# Designing a nanobody against a Sulfolobaceae alkylmercury lyase

The starting design was a 114-residue nanobody (VHH), modelled with all three CDRs against an alkylmercury lyase from Sulfolobaceae, or possibly one domain of it. All structures and binding outcomes described here were computed, not measured.

Target sequence: MSEEILNKITSHRPTNFKIIEQDSKEIYVYCALDVLLYAALTCNDIIVETTLSGENTRFKLDANSELILSFINPHDAEKLPPSYNTPSTICPYSRFFTNLEEFESWRNTLPEEIRHLVIPISVKEALFIIKRYVISSLDNG

Starting nanobody: QVQLVESGGGLVQAEGSLRLSCLVSGDVSHVIYIGWYRQAPGKQREFVARITSVGYIDYADSVRGRFTISKDNSKKTLYLQMGSLQPEDTAVYYCRLLSIVNYWGQGTQVTVSS

Predicted structure:
């Protein structure tokens, strides 16, 4: 189960979301949500390299993060057009931000029909929620 | 263990105002957002307003500029101030809290007469 999920979120090609493991191994995932899922599945604090405030930035991600995550609430995803309701179409809307002003500037560039479905949440809260989801999935598998 | 109780609904004339309250009880941690939804007869439940875990406030386009969402953490209460009400605002209004689990209140009826 967890190995299958890791294979689905990891990319063989470079992406804007690089994870640097303790042994200097570099892993690419498809979006910010995948970064959190990777951290939850591996039970590690990780080093992430991605665009933050317009710059390619390397930072440590842990349970005390003050970053903002853009998020499409699964309970609202059913309102997306069918072309947006797959992992490959949801991922472009999941990014990290340092503040709400940067989030809002980016959100305003999105298509109107999806703009209100993308909300900013704390990375800390998102990590907690994803860890609970991961535990539930492992218990079923 | 989380309960949401809405109040403040009722009958109001068009162009009138109404304030809804949602009392949150129980131990709620790790909130993604808290907000208001509404459902008119024969229609699907629709988003009205929400406050996310980082304090971001969002409104449906149909209510922007007329409705104001706010909260008082000391009273554990979420508010929806509704102004310039129109008959199309007639609906049952629900408080929603999204955490690990999706919590809904029982709803409060708002009826706007012409």
């Amino acid at each position: 189960m967890s190995e299958e999920i890791l294979n689905k979120i990891t990319s063989h090609r470079p992406t804007n979301f690089k994870i640097i493991e303790q042994d200097s191994k570099e892993i690419y995932v498809y979006c910010a949500l995948d970064v959190l899922l990777y951290a939850a599945l591996t039970c590690n604090d990780i080093i992430v390299e991605t665009t933050l405030s317009g710059e390619n930035t390397r930072f440590k991600l842990d349970a005390n993060s003050e970053l903002i995550l853009s998020f499409i609430n699964p309970h609202d995803a059913e309102k997306l057009p069918p072309s947006y309701n797959t992992p490959s179409t949801i991922c472009p809307y999941s990014r990290f931000f340092t503040n709400l002003e940067e989030f809002e500037s980016w959100r305003n560039t999105l298509p109107e029909e999806i703009r209100h479905l993308v909300i900013p949440i704390s990375v800390k809260e998102a990590l907690f929620i994803i860890k609970r989801y991961v535990i539930s999935s492992l218990d079923n598998g | 263990q989380v309960q949401l109780v809405e109040s403040g609904g009722g009958l109001v004339q068009a162009e009138g105002s109404l304030r809804l309250s949602c009392l949150v009880s129980g131990d709620v941690s790790h909130v993604i957002y808290i907000g208001w939804y509404r459902q008119a007869p024969g229609k699907q439940r629709e988003f009205v307003a929400r406050i996310t875990s980082v304090g971001y406030i969002d409104y449906a386009d149909s209510v922007r500029g007329r409705f104001t969402i706010s909260k008082d953490n000391s009273k554990k209460t979420l508010y929806l101030q509704m102004g310039s009400l129109q008959p199309e605002d007639t609906a049952v209004y629900y408080c929603r809290l999204l955490s690990i689990v999706n919590y809904w209140g029982q709803g409060t009826q708002v009826t706007v007469s012409s």

Numbering runs sequentially along each chain, rather than following an antibody scheme. The binder's CDR2 lay along the target strand from Ile119 to Ser122 and reached the helix carrying Leu100, Phe103, Glu104 and Arg107. CDR1 met the same strand, the target's Asn73, and a helix bearing Glu125, Phe128 and Ile129. CDR3 touched the target's Asn73, His75, Asp76 and Arg132.

Each design was made from, and compared with, the best one so far, called the reference.

## 1. H30M and V31N

Both changes were in CDR1, where His30 hydrogen-bonded to the target's Glu125 and rested against Phe128, and Val31 only grazed Glu125. The design was predicted to bind worse and was dropped. It could not be placed reliably on the target. Methionine cannot reproduce histidine's hydrogen bond, and asparagine made a nonpolar position polar, so either change may have been responsible.

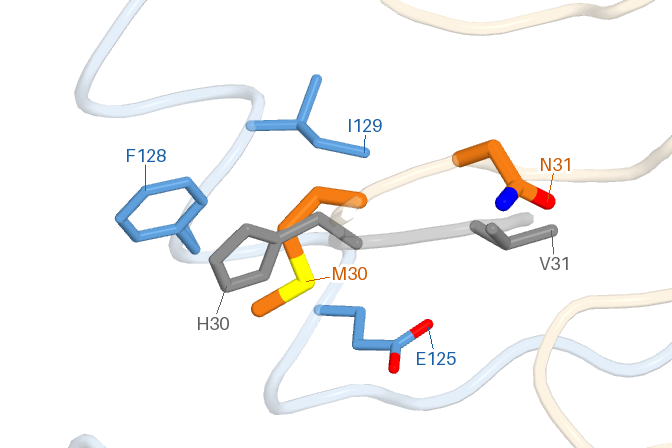
H30M and V31N beside the target's Glu125, Phe128 and Ile129, with old side chains in gray, new ones in orange and target residues in blue. Here and below, any dashes link polar atoms that lie close in one sampled model; only those that persist from model to model count as bonds in the text.

## 2. D58P

Asp58, in CDR2, formed a salt bridge with the target's Arg107 before proline took its place. The predicted effect was strongly negative, and the reference stayed. No dependable binding pose emerged. Beyond removing the charge, proline restricts the backbone and lacks an amide hydrogen, so it may have distorted this stretch of CDR2.

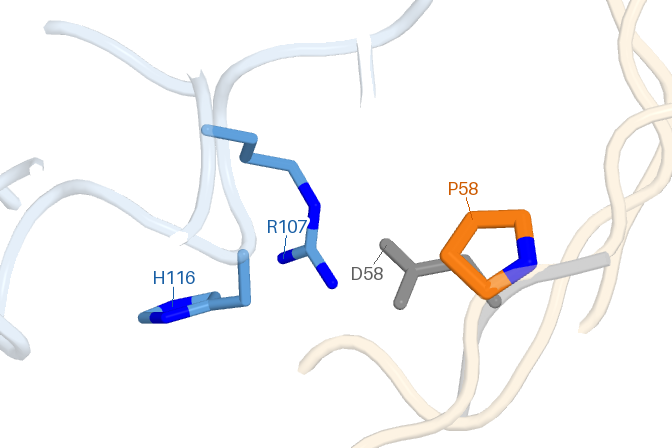
D58P with the target's Arg107 and His116.

## 3. Y33K and S99I

Tyr33 in CDR1 hydrogen-bonded to the target's Asn73 and lay against Ile119, while Ser99 in CDR3 brushed the target's Ile129. This pair came out far behind in the prediction and was discarded. Its position on the target was too uncertain to assign contacts. Replacing a ring with a charge beside the nonpolar Ile119 was a plausible cause, although the bulkier Ile99 could also have contributed.

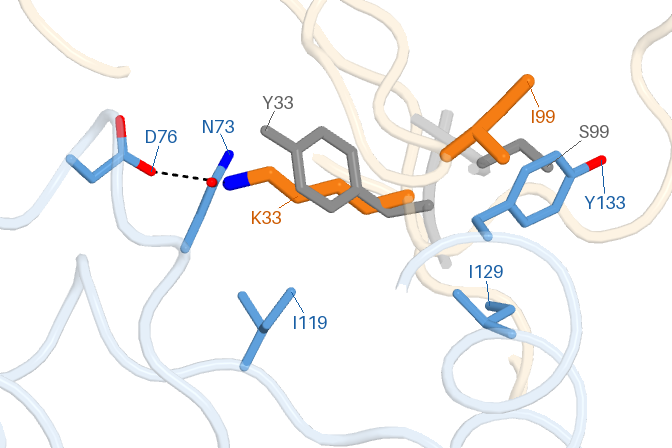
Y33K and S99I with the target's Asn73, Asp76, Ile119, Ile129 and Tyr133.

## 4. L98Y

Leu98 in CDR3, which rested on the target's Asn73, became tyrosine. The change was expected to enhance affinity, and this design became the reference.

Tyr98 kept the contact with Asn73 and also reached the target's Phe71. The longer, flat side chain probably covered aromatic surface that leucine had left open. The surrounding interface shifted too: the binder's His30 gained contact with the target's Ile129, and the binder's Ile100 traded the target's Arg132 for Ile130.

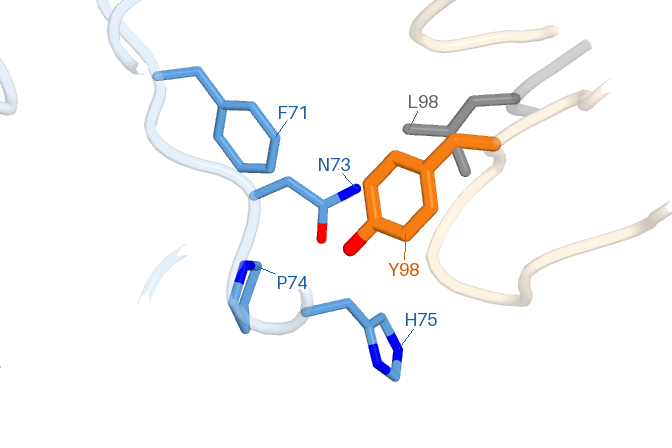
L98Y with the target's Phe71, Asn73, Pro74 and His75.

## 5. I32L and D58V

Ile32 in CDR1 sat against the target's Phe71, Ile121 and Ile129, and Asp58 in CDR2 was paired with the target's Arg107. With both replaced, the nanobody was predicted to bind worse, so neither change was kept.

Leu32 lost Phe71 but picked up the target's Glu125 and Ala126. Val58 made no lasting contact, and the binder's Tyr56 also lost its hydrogen bond to Arg107. Leaving that arginine without these polar partners may have been costly, but the two changes could not be separated.

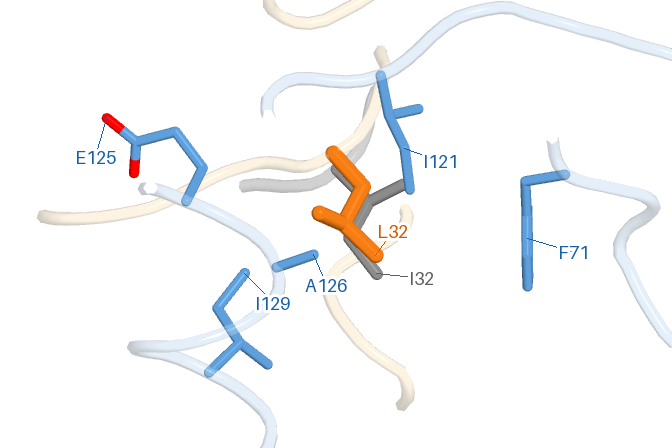
I32L with the target's Phe71, Ile121, Glu125, Ala126 and Ile129.

## 6. I100L

The binder's Ile100, in CDR3, leaned on the target's Ile129, Ile130 and Tyr133. Swapping it for leucine left predicted binding about the same, and the reference was retained. Leu100 touched the same residues, which suggested that this helical surface was indifferent to how the side chain branched.

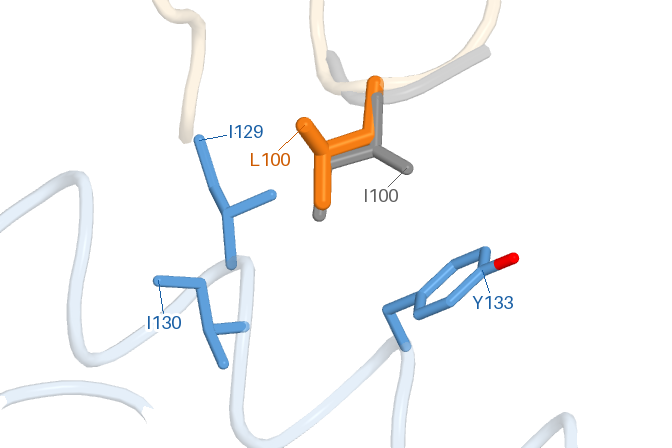
I100L with the target's Ile129, Ile130 and Tyr133.

## 7. R50Y and D58N

These changes removed two charges from CDR2. Arg50 had hydrogen-bonded to the backbone of the target's His116 and lain against Ile119, and Asp58 had formed the salt bridge to Arg107. The predicted effect was neutral, and the pair was not adopted.

Tyr50 kept the Ile119 contact and bonded to the backbone of the target's Val118 instead. Asn58 only skimmed Arg107 and His116, while the binder's framework Phe47 came against His116. The salt bridge was thus dispensable in this combination, perhaps because asparagine remained polar or because the new contacts compensated.

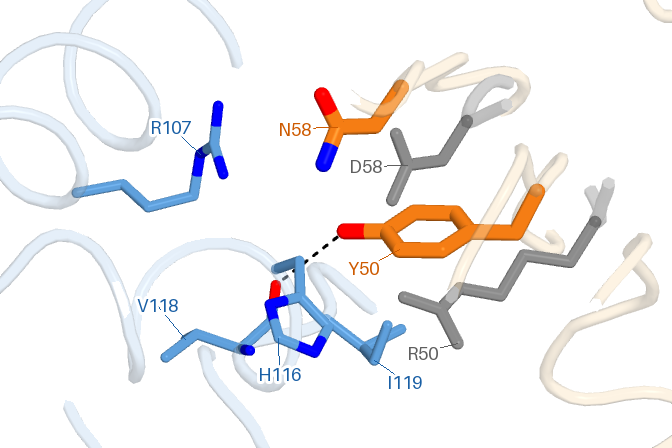
R50Y and D58N with the target's Arg107, His116, Val118 and Ile119.

## 8. V31A

Val31 in CDR1, in light contact with the target's Glu125 and Ile129, was shortened to alanine. This was expected to reduce affinity, and valine stayed.

Ala31 had no persistent contact, and the binder's Ile100 slipped off the target's Ile130. Such light contacts explained little by themselves. Valine may have helped shape CDR1, which would also fit the result of design 1.

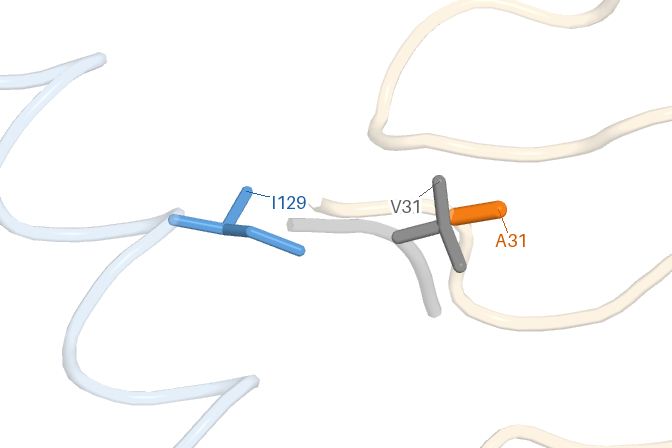
V31A with the target's Ile129.

## 9. N102D

Asn102 in CDR3 both rested on and hydrogen-bonded to the target's His75. The design with aspartate there came out ahead in the prediction and became the reference, carrying L98Y with it.

Asp102 remained against His75 but hydrogen-bonded to the target's Asn73. A carboxylate is a strong acceptor and probably suited these polar neighbours. Elsewhere, the binder's Ser53 replaced His30 as the hydrogen-bond partner of the target's Glu125, and the binder's Phe47 met the target's His116, so the benefit may not have been purely local.

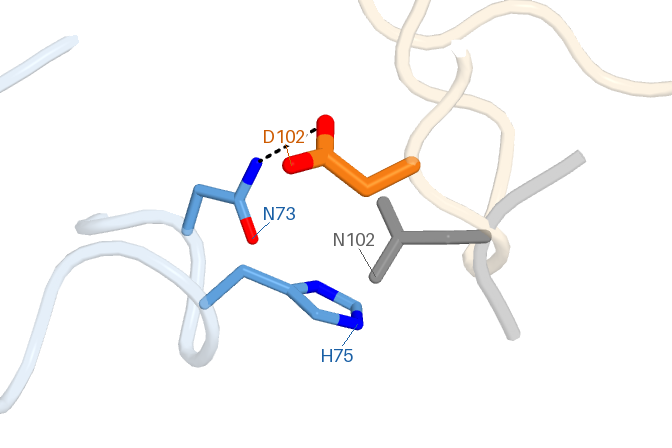
N102D with the target's Asn73 and His75.

## 10. S29D

Ser29 in CDR1, which had no regular contact with the target, became aspartate. The design was predicted to bind worse and was set aside.

Asp29 made no stable contact either. The binder's Ser53 moved its hydrogen bond from the target's Glu125 to the Ser122 backbone, and the binder's Phe47 left the target's His116. The contacts offered no clear explanation; an indirect effect of charge or loop shape was possible.

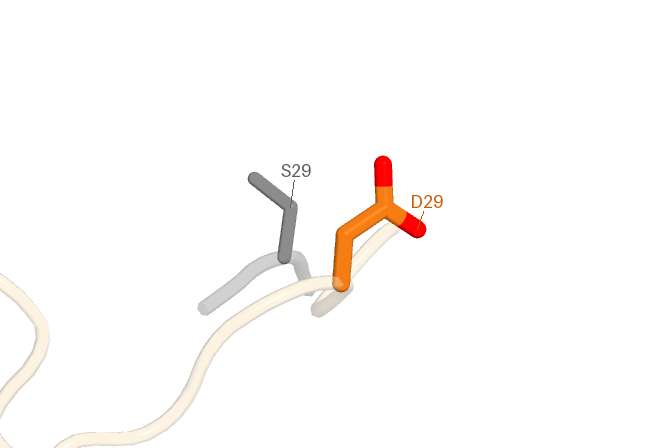
S29D, with the old binder laid onto the new pose and no target residue near enough to be drawn.

## 11. I32V and Y56K

Ile32 in CDR1 touched the target's Ile129. Tyr56 in CDR2 lay against the target's Leu100, Phe103, Arg107 and Pro120 and hydrogen-bonded to Glu104 and Arg107. Together the changes were expected to reduce affinity sharply, and the reference stood.

The model found no convincing placement for this design. Lysine would lack the ring that covered the nonpolar patch and would put a positive charge beside Arg107, making Y56K the likelier cause, though this pair alone could not establish it.

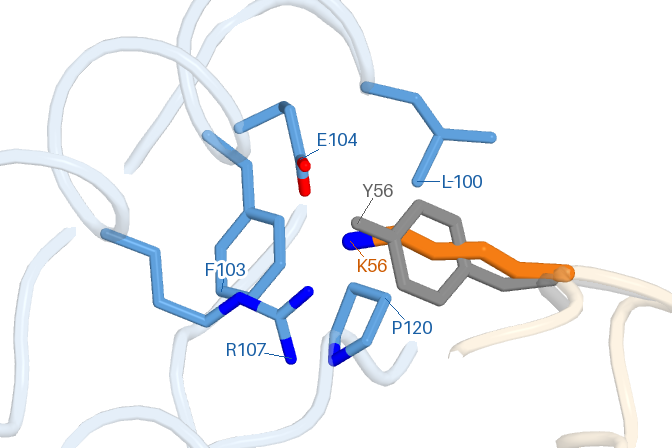
Y56K with the target's Leu100, Phe103, Glu104, Arg107 and Pro120, the variant laid onto the earlier design's pose.

## 12. I32V

Here only Ile32, against the target's Ile129, was shortened. The design came out level in the prediction and did not replace the reference. Val32 still reached Ile129, so the extra carbon seemed unnecessary. This pointed to Y56K as the source of the large loss in design 11.

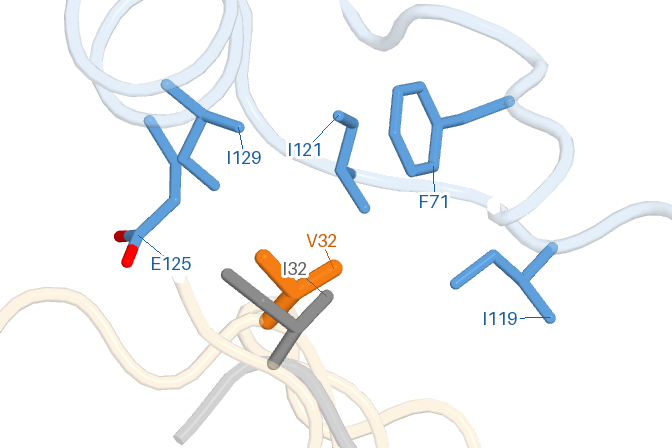
I32V with the target's Phe71, Ile119, Ile121, Glu125 and Ile129.

## 13. I32V and V54L

The same change at Ile32, beside the target's Ile129, was combined with one in CDR2, where Val54 only just reached the target's Pro120, Ser122 and Glu125. The predicted effect was positive, and both changes entered the reference.

Leu54 settled against the target's Pro120 and Ile121, and Val32 touched Glu125 as well as Ile129. Since I32V alone had been neutral, V54L probably supplied the gain, its longer side chain closing a gap over the nonpolar strand. It was not tested without Val32.

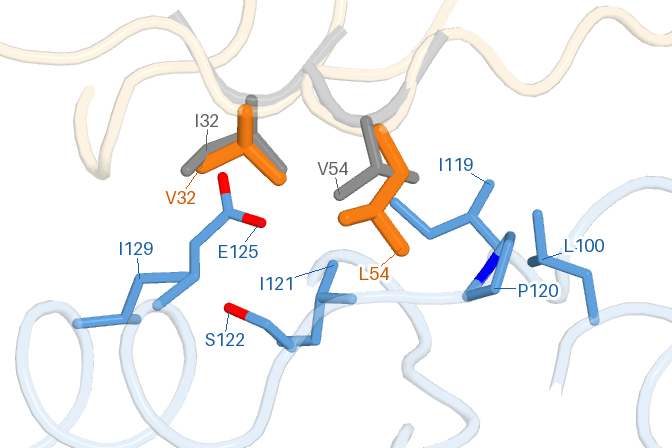
I32V and V54L with the target's Leu100, Ile119, Pro120, Ile121, Ser122, Glu125 and Ile129.

## 14. R96G and Y98K

In CDR3, Arg96 formed a salt bridge with the target's Asp76, and Tyr98 covered Phe71 and Asn73. Replacing both gave a design that came out behind in the prediction and went no further.

Gly96 had no consistent partner, and Lys98 kept Asn73 but lost Phe71. The binder's Ser53 also lost its hydrogen bond to the target's Glu125. Giving up the aromatic contact seen in design 4 was a plausible cause, but the salt bridge had disappeared at the same time.

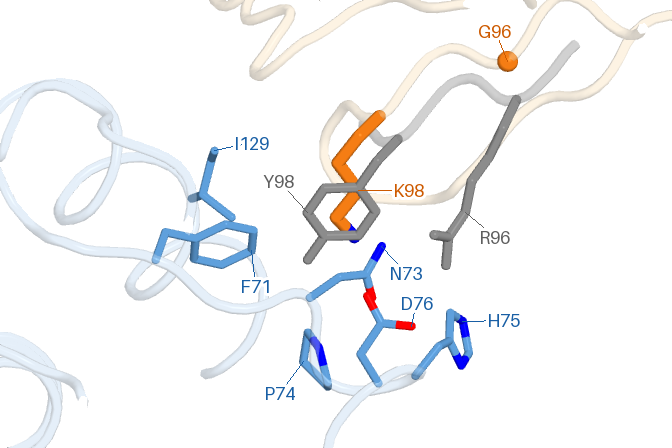
Y98K and R96G with the target's Phe71, Asn73, Pro74, His75, Asp76 and Ile129.

## 15. R96M and I100A

Arg96, paired with the target's Asp76, was changed along with the binder's Ile100, which now lay against the target's Phe128, Ile129 and Arg132. The design was predicted to bind about as well as the reference, which stayed in place.

Met96 merely brushed the target's Asn73, while Ala100 kept the same neighbours as isoleucine. The binder's Asp102 gained a hydrogen bond to the target's His75. Neither the salt bridge nor bulk at position 100 appeared essential, although opposing effects could have cancelled.

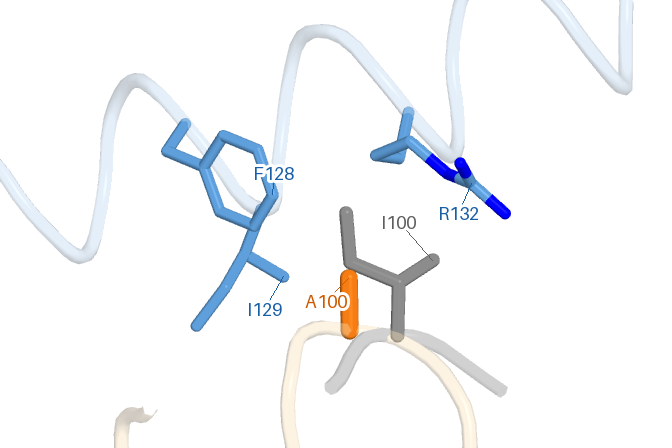
I100A with the target's Phe128, Ile129 and Arg132.

## 16. R96G

Arg96, the partner of the target's Asp76, was changed to glycine on its own. No real change in affinity was expected, and the reference kept arginine.

Gly96 did not engage the target, and the binder's Asp102 again hydrogen-bonded to the target's His75. The salt bridge apparently added little, as can happen when water competes for both charges. This implicated Y98K in the loss seen in design 14.

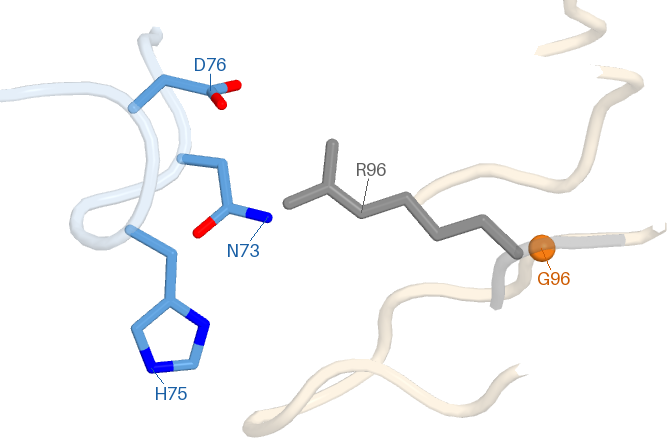
R96G with the target's Asn73, His75 and Asp76.

## The resulting nanobody

Design 13 was the best overall, carrying I32V, V54L, L98Y and N102D. It was predicted to bind far better than the start, and its interface was modelled with confidence.

Final sequence: QVQLVESGGGLVQAEGSLRLSCLVSGDVSHVVYIGWYRQAPGKQREFVARITSLGYIDYADSVRGRFTISKDNSKKTLYLQMGSLQPEDTAVYYCRLYSIVDYWGQGTQVTVSS

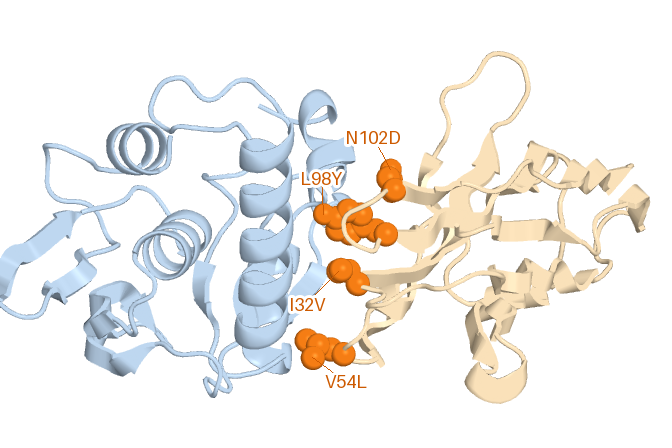
The whole final complex, with the target in pale blue, the binder in pale orange and side chains that differ from the start as orange spheres.

## What this target wants from a binder

The predictions favored aromatic and nonpolar coverage, edged with hydrogen bonds. On the binder, that meant tyrosine at 56 against the target's Phe103, Glu104, Arg107 and Pro120, tyrosine at 98 over Phe71 and Asn73, and leucine at 54 on Pro120 and Ile121. Aspartate was preferred to asparagine at 102, beside the target's Asn73 and His75. Valine was favored at 31. His30 and Tyr33 also seemed worth keeping, though each was changed only as part of a pair.

Other binder positions were more forgiving. Position 32 accepted isoleucine or valine, and 100 accepted isoleucine, leucine or, alongside Met96, alanine. The salt bridge from Arg96 was optional, and Arg50 and Asp58 could be exchanged together for tyrosine and asparagine.

The predictions argued against proline at 58, alanine at 31, aspartate at 29 and lysine in place of the interface tyrosines, most clearly at 56 and 98. Valine at 58 and leucine at 32 were disfavored as a pair.